The target is a DUF4168 domain-containing protein from Echinicola.

Target sequence: MINLNEMKKVSLFTAMMLLLGFGLHAQQIAPQAPQNAAKASDFTDEEYDKFVNINAELIPVQQEVQGKMMDAIKAEGLDVQRFQELMQAQQTGKLTDASDDPEEIGKFNKAGQKVMEIQKEVQTKAQGLIKENELSVQKFQQMSMAYNQSQEVRAKVDTLISEKMEQQ

Starting binder sequence: SFSIIFQFQFLMFFASFSPGSDDEGYRLLKRFLDEDLPELMRALRRYREEFPGDPMFSFFVEAALRFIEEFRAQ

Predicted complex (target, then binder):
Amino acid sequence: MINLNEMKKVSLFTAMMLLLGFGLHAQQIAPQAPQNAAKASDFTDEEYDKFVNINAELIPVQQEVQGKMMDAIKAEGLDVQRFQELMQAQQTGKLTDASDDPEEIGKFNKAGQKVMEIQKEVQTKAQGLIKENELSVQKFQQMSMAYNQSQEVRAKVDTLISEKMEQQ
Amino acid sequence: SFSIIFQFQFLMFFASFSPGSDDEGYRLLKRFLDEDLPELMRALRRYREEFPGDPMFSFFVEAALRFIEEFRAQ
């Protein structure tokens, strides 16, 4: 069940995830935020509608990704907490200290590959949604940045998101 | 191998719920941030330093810091 607080958290997750993915692979340089704090009038009503639609459409995508990741981990016989412990240990070169069971390590590696593939899939889906709503990736990134840095933009986006959720 | 940035991103998928939730994803994200924030911040800074003057990495760092601040203030 989707509500206002879930919509705001999904938008923040999506903005951060897209910024990371685009920053790692994009050749384009996103425009920097205006030298002064962004104003609500910096973007058109049409751009706000597209931005809100993209974020609303990403909610079910994010929920699907959560389920797929959980299923991939559980299918290997691990829970999320144990998977996280092994990720942390691997990062510090201590995987075999955290687990002395070759079978568990094999499960961890297999689940990890699936989780990485699912994450790449969501980045591809998010890029497709931006294009389908006819908002440039550059503009989407600019609006995501403005949402994080400007009370005016944040207030307007939050209002539009609330209005969209009430119409459903 | 998985970077600490990937771990952060993975856990953010599970912490999409209301503040104060007893959801497992929320608890795991909170624990990760309580235990690994200095290392996460070092990784974010290193990423930005490798690409100086790239506003995309500055945006990511600022967005991450804002999310962390709001999440931890709950």

Every structure and binding outcome here was predicted by computation, and none was measured.

Against the target, F14L made for a better predicted binder. In the binder's first helix, F14 had rested against target M70 and V80. The smaller leucine kept M70 and added a backbone hydrogen bond to target Q66, while binder F17 reached target Q63. Losing the ring may have let the helix settle more closely, and this mutant became the parent.

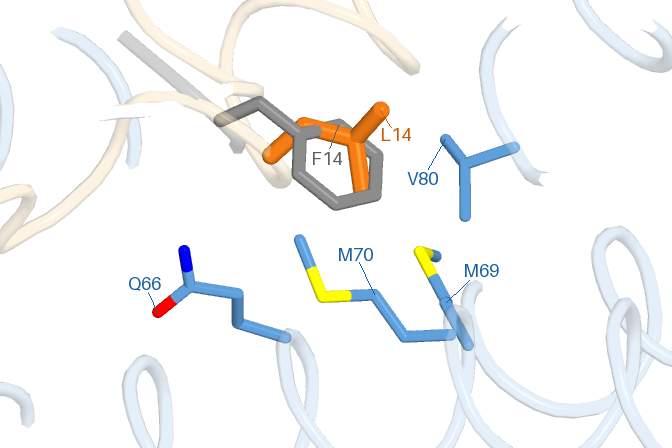
F14L beside target Q66, M69, M70 and V80, with the old side chain gray, the new one orange and target residues blue. The close-ups each come from a single predicted structure, whose polar contacts are dashed; some don't hold up in repeat predictions, and the text doesn't count them.

Together, F13R and M56Q made predicted binding stronger. In helix 1, the long arginine stem retained the phenylalanine's contacts with target V65 and M69, and the residue also met target L19 and Q66 and hydrogen-bonded to Q62. In helix 3, position 56 exchanged packing against target P31 and Q141 for hydrogen bonds to H25. The binder also shifted, and neither mutation could be credited alone. Both were carried forward.

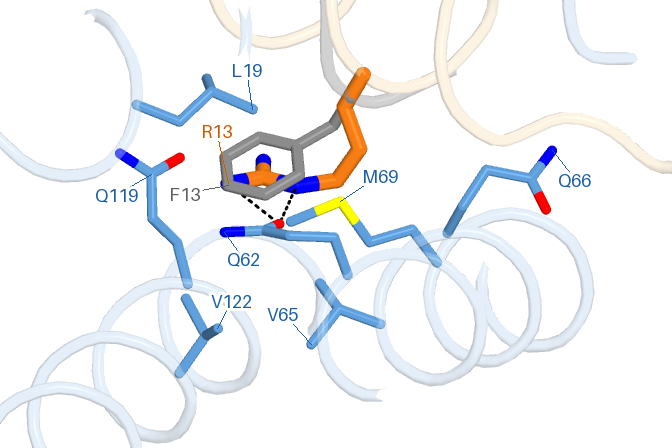
F13R among target L19, Q62, V65, Q66, M69, Q119 and V122.

As a result of L11H and F60A, much of the predicted affinity was lost. Binder L11 in helix 1 had lain against target Q84, and binder F60 in helix 3 against target L18 and F22. Both mutations reduced hydrophobic surface, but the mutant could not be placed reliably on the target, leaving the cause unresolved. The parent was kept.

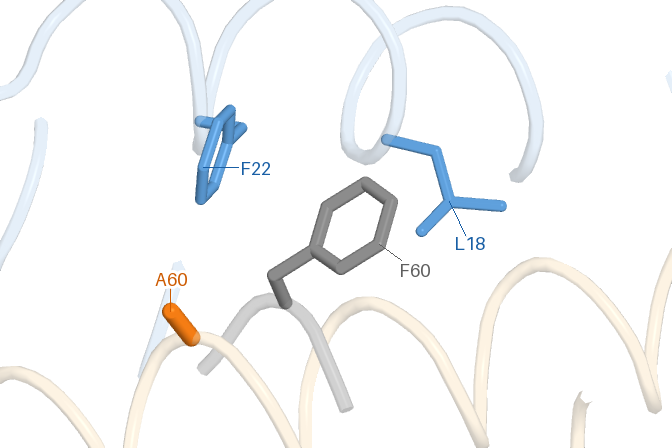
F60A overlaid on the parent's pose, near target L18 and F22.

Against the target, D36N with A63S made for a far worse binder in the prediction. Binder D36 in helix 2 had hydrogen-bonded to target Q88, and binder A63 in helix 3 had touched target L18. Although both mutations were chemically modest, no trustworthy complex emerged, so there were no new contacts to explain the drop. Neither was retained.

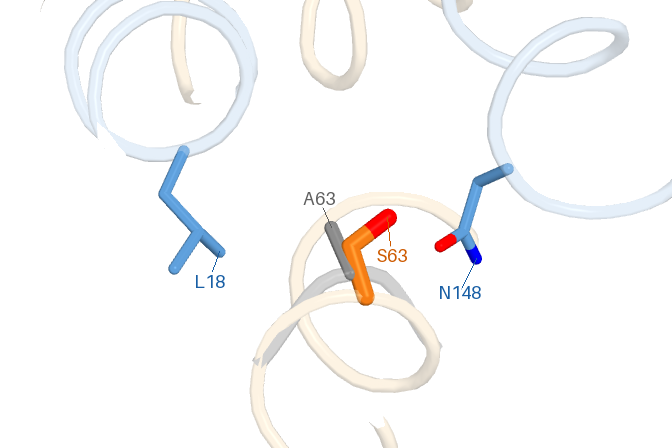
A63S overlaid on the parent's pose, near target L18 and N148.

F8N and D36L made modelled binding much weaker, and the pair was set aside. Binder F8 had only grazed target L18, though its ring may have supported the binder's own fold. A leucine side chain at 36 could not hydrogen-bond to target Q88 as aspartate had. Either loss might have mattered, but the binder's placement was too uncertain to tell.

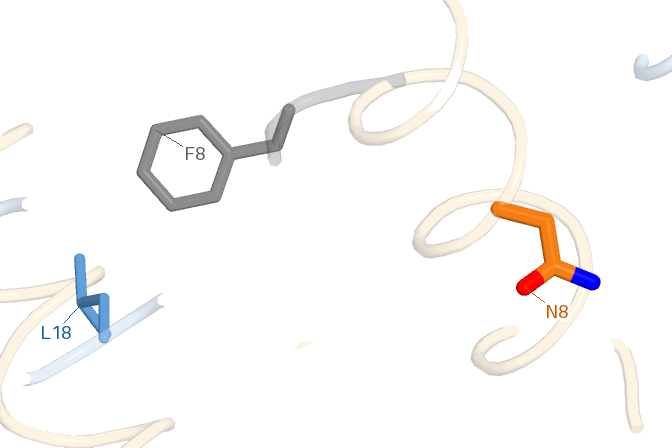
F8N overlaid on the parent's pose, next to target L18.

As a result of L11Y, predicted affinity toward the target was lost. Tyrosine lay against target Q84 just as leucine had, but elsewhere on helix 1, binder Q7 lost its packing with target Q88, and binder R13 and L14 lost theirs with target Q66. The bulkier ring may have nudged the helix out of its fit. Leucine stayed in the parent.

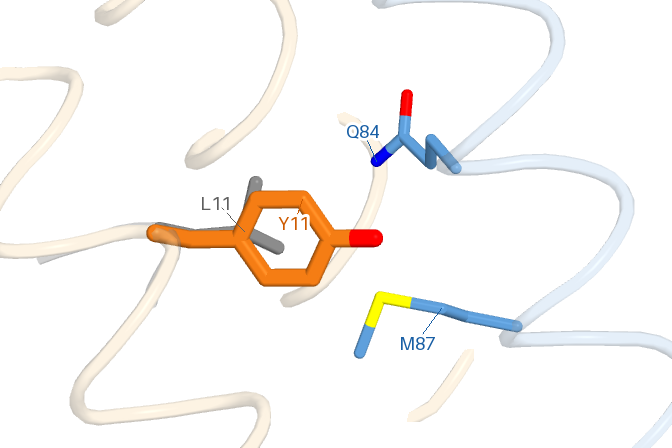
L11Y beside target Q84 and M87.

Against the target, S16V made for a better modelled binder and was carried forward. Serine, in helix 1, had only brushed target L12 and A15, and valine made similarly light contact with these and V10. A nonpolar side chain plausibly suited this hydrophobic patch better. Farther away, binder F2 gained target F83 and binder P55 gained target A33, although binder Q56 gave up contacts with target H25.

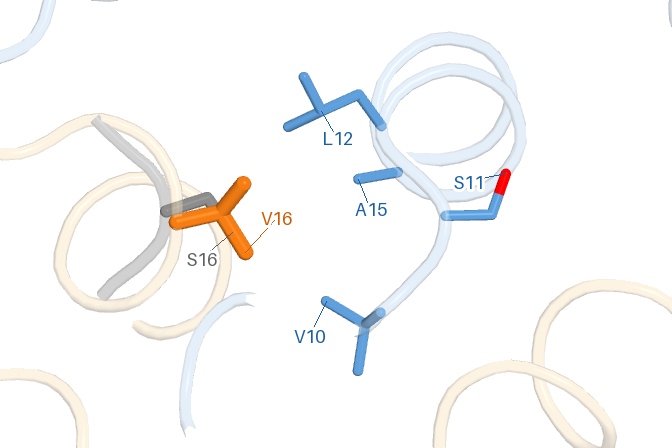
S16V near target V10, S11, L12 and A15.

A63N and R66D, both in helix 3, made predicted binding essentially no different. Asparagine kept the alanine's contact with target L18 and hydrogen-bonded to target N148. Aspartate removed the positive charge that binder R66 had held close to target R154, but found no lasting partner itself. These gains and losses may have cancelled, and the parent stood.

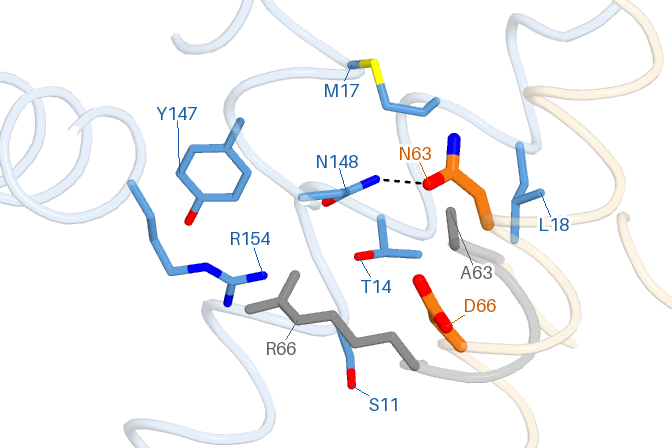
A63N and R66D with target residues including L18, N148 and R154.

As a result of V16Y and F32S, computed affinity fell sharply. Tyrosine lost the valine's light contacts with target V10, L12 and A15, while position 32 in helix 2 only skimmed target Q84 before and after. The binder moved, and its Q9 traded a hydrogen bond with the target L18 backbone for one with target Q119. The tyrosine may have been too large, or F32 may have braced the binder's fold. Neither mutation was kept.

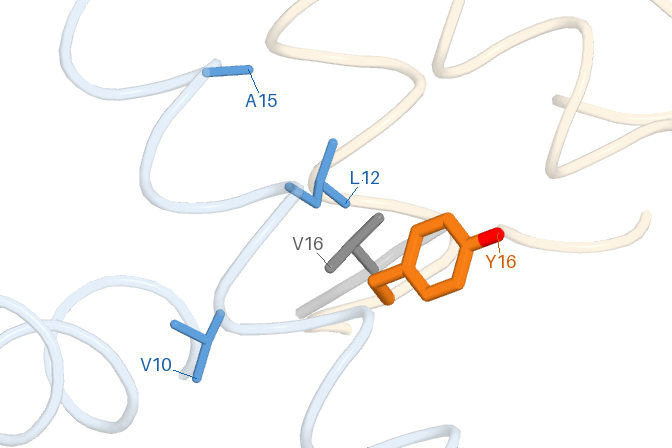
V16Y near target V10, L12 and A15.

Against the target, F60G with R66Q made for a predicted binder that was about unchanged. Glycine gave up the ring's packing against target L18 and F22, leaving only faint contacts nearby. Glutamine lay against target T14 and R154 without the arginine's like charge. Binder Q9 and F59 picked up target L18 and L20, respectively, perhaps compensating for the missing ring. The parent remained in place.

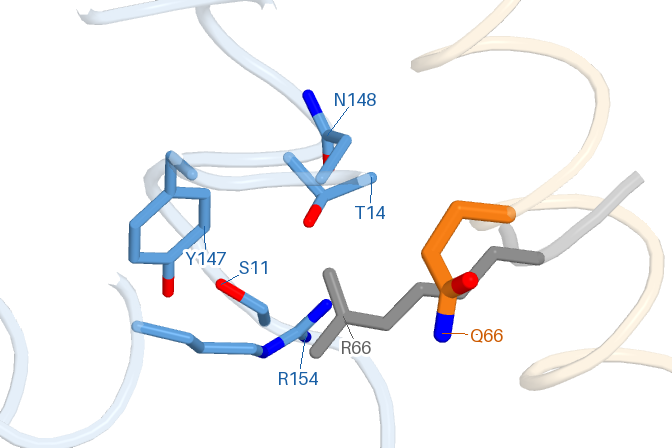
R66Q with target residues including T14, N148 and R154.

F6V and R66E made little difference to expected binding and were not adopted. Binder F6 in helix 1 had sat against target V115 and Q119, whereas the shorter valine scarcely reached target M116. Glutamate turned the like-charge pairing with target R154 into a salt bridge. Either that bridge offset the lost packing, or neither change mattered much.

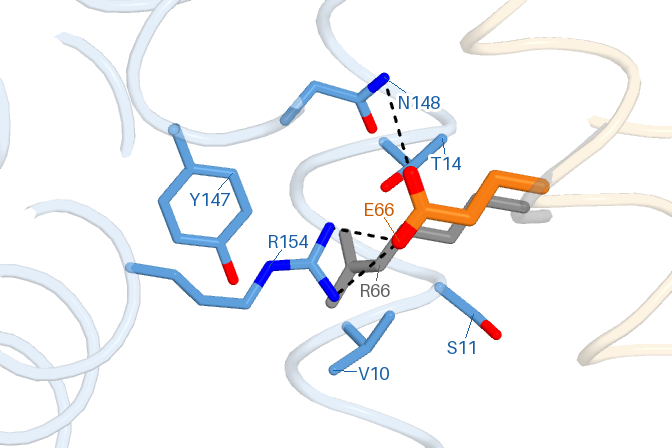
R66E with target residues including Y147, N148 and R154.

As a result of D36R and F51H, predicted affinity toward the target was gained. Aspartate had hydrogen-bonded to target Q88; the longer arginine kept that bond, packed against the same residue and also bonded to target Q91. Binder Q7 gained a hydrogen bond to target Q91 too. Loop position 51 had no stable target contact in either form, which suggested a larger role for the arginine, although it was not tested alone. Both entered the parent.

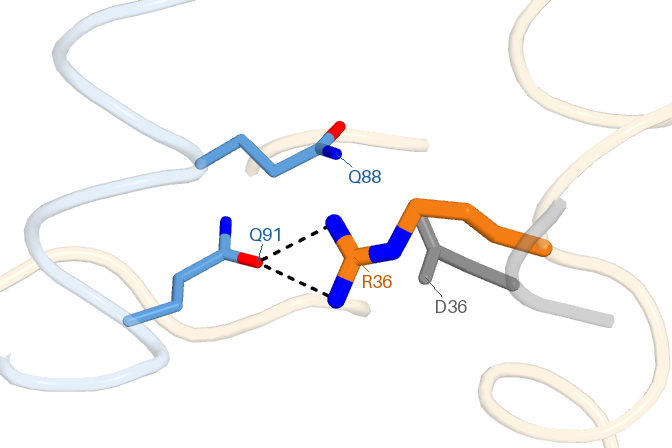
D36R beside target Q88 and Q91.

Against the target, F2D and F57A made for a worse predicted binder, and the parent was retained. Binder F2, in the N-terminal loop, had nestled among target F83, M87, F108, G112 and M116. Aspartate, small and charged, held no contact with that nonpolar pocket. In helix 3, alanine lost the contact that F57 had made with target H25, so either missing ring could have contributed.

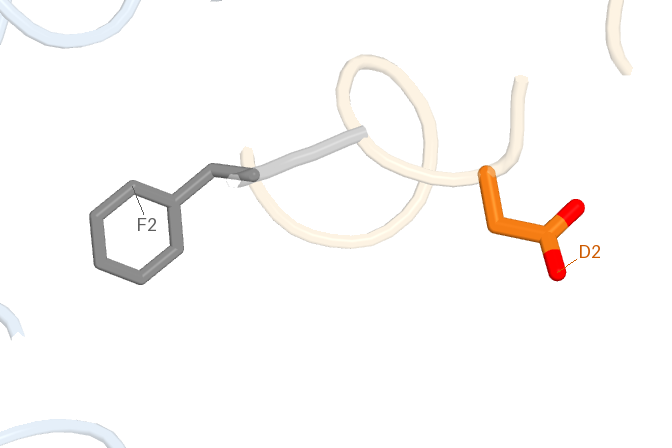
F2D with the parent overlaid on the mutant's pose and no target residue near enough to draw.

M12A and F57A made modelled binding much the same, and neither was carried forward. Binder M12 had packed against target A15, L18 and L19, and binder F57 against target H25; the alanines made only glancing contacts. Binder F8 and Q9 took up packing with target L18, possibly filling in. Since F57A was tolerated here, F2D seemed the likelier cause of the previous mutant's decline.

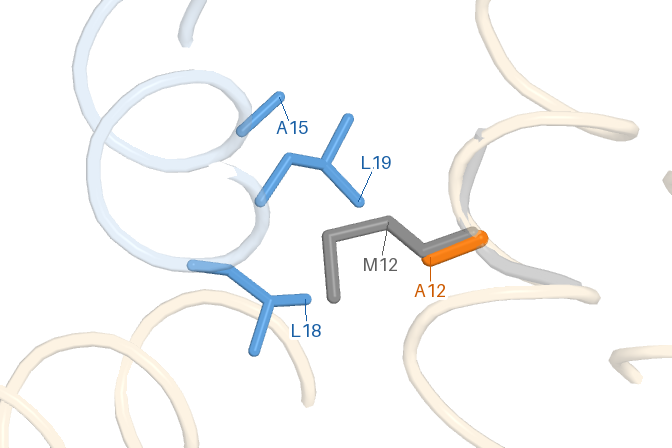
M12A beside target A15, L18 and L19.

As a result of E62T, predicted affinity was neither appreciably gained nor lost. Binder E62 in helix 3 had been in marginal contact with target N148 and Q149, and threonine made no consistent contact. Binder R66 also lost a hydrogen bond to target N148, suggesting that this polar edge contributed little. The parent was left as it was.

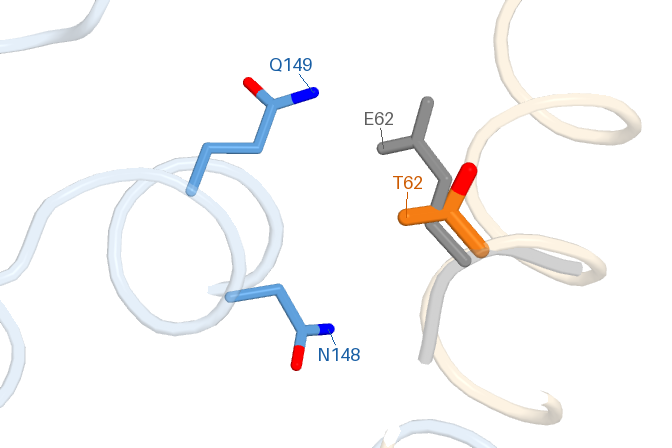
E62T near target N148 and Q149.

The best design overall carried F13R, F14L, S16V, D36R, F51H and M56Q, and was predicted to bind far better than the start, with a confidently modelled interface.

Final binder sequence: SFSIIFQFQFLMRLAVFSPGSDDEGYRLLKRFLDERLPELMRALRRYREEHPGDPQFSFFVEAALRFIEEFRAQ

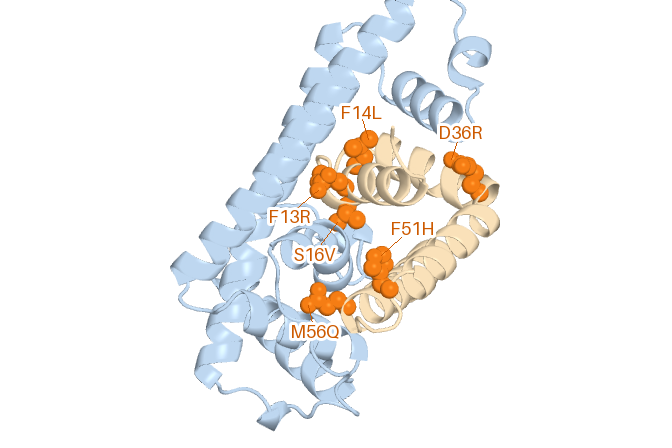
The final complex, with the target pale blue, the binder pale orange and side chains that differ from the start as orange spheres.

The predictions favored a largely hydrophobic first helix and preceding loop. Binder F2 filled the pocket around target F83 and F108, while binder F10 and F17, never mutated, packed broadly around target M69 and I59, respectively. Single mutations favored moderately sized aliphatic side chains on this helix: leucine over tyrosine at 11, leucine over phenylalanine at 14, and valine over serine at 16. Where the binder faced glutamines, paired mutations pointed to long side chains that could both pack and hydrogen-bond, with R13 reaching target Q62 and Q119, R36 reaching target Q88 and Q91, and Q56 reaching target Q141.

Binder positions 6, 12, 57, 60, 62, 63 and 66 each tolerated change in at least one mutant, and none of the mutants that removed the like charge beside target R154 showed a net predicted gain. The predictions argued against aspartate at 2 and extra bulk at 11, and most strongly against the pairs L11H/F60A, D36N/A63S, F8N/D36L and V16Y/F32S. Each of those pairs put a polar side chain in place of a nonpolar one, a change to treat cautiously even at positions that hardly met the target.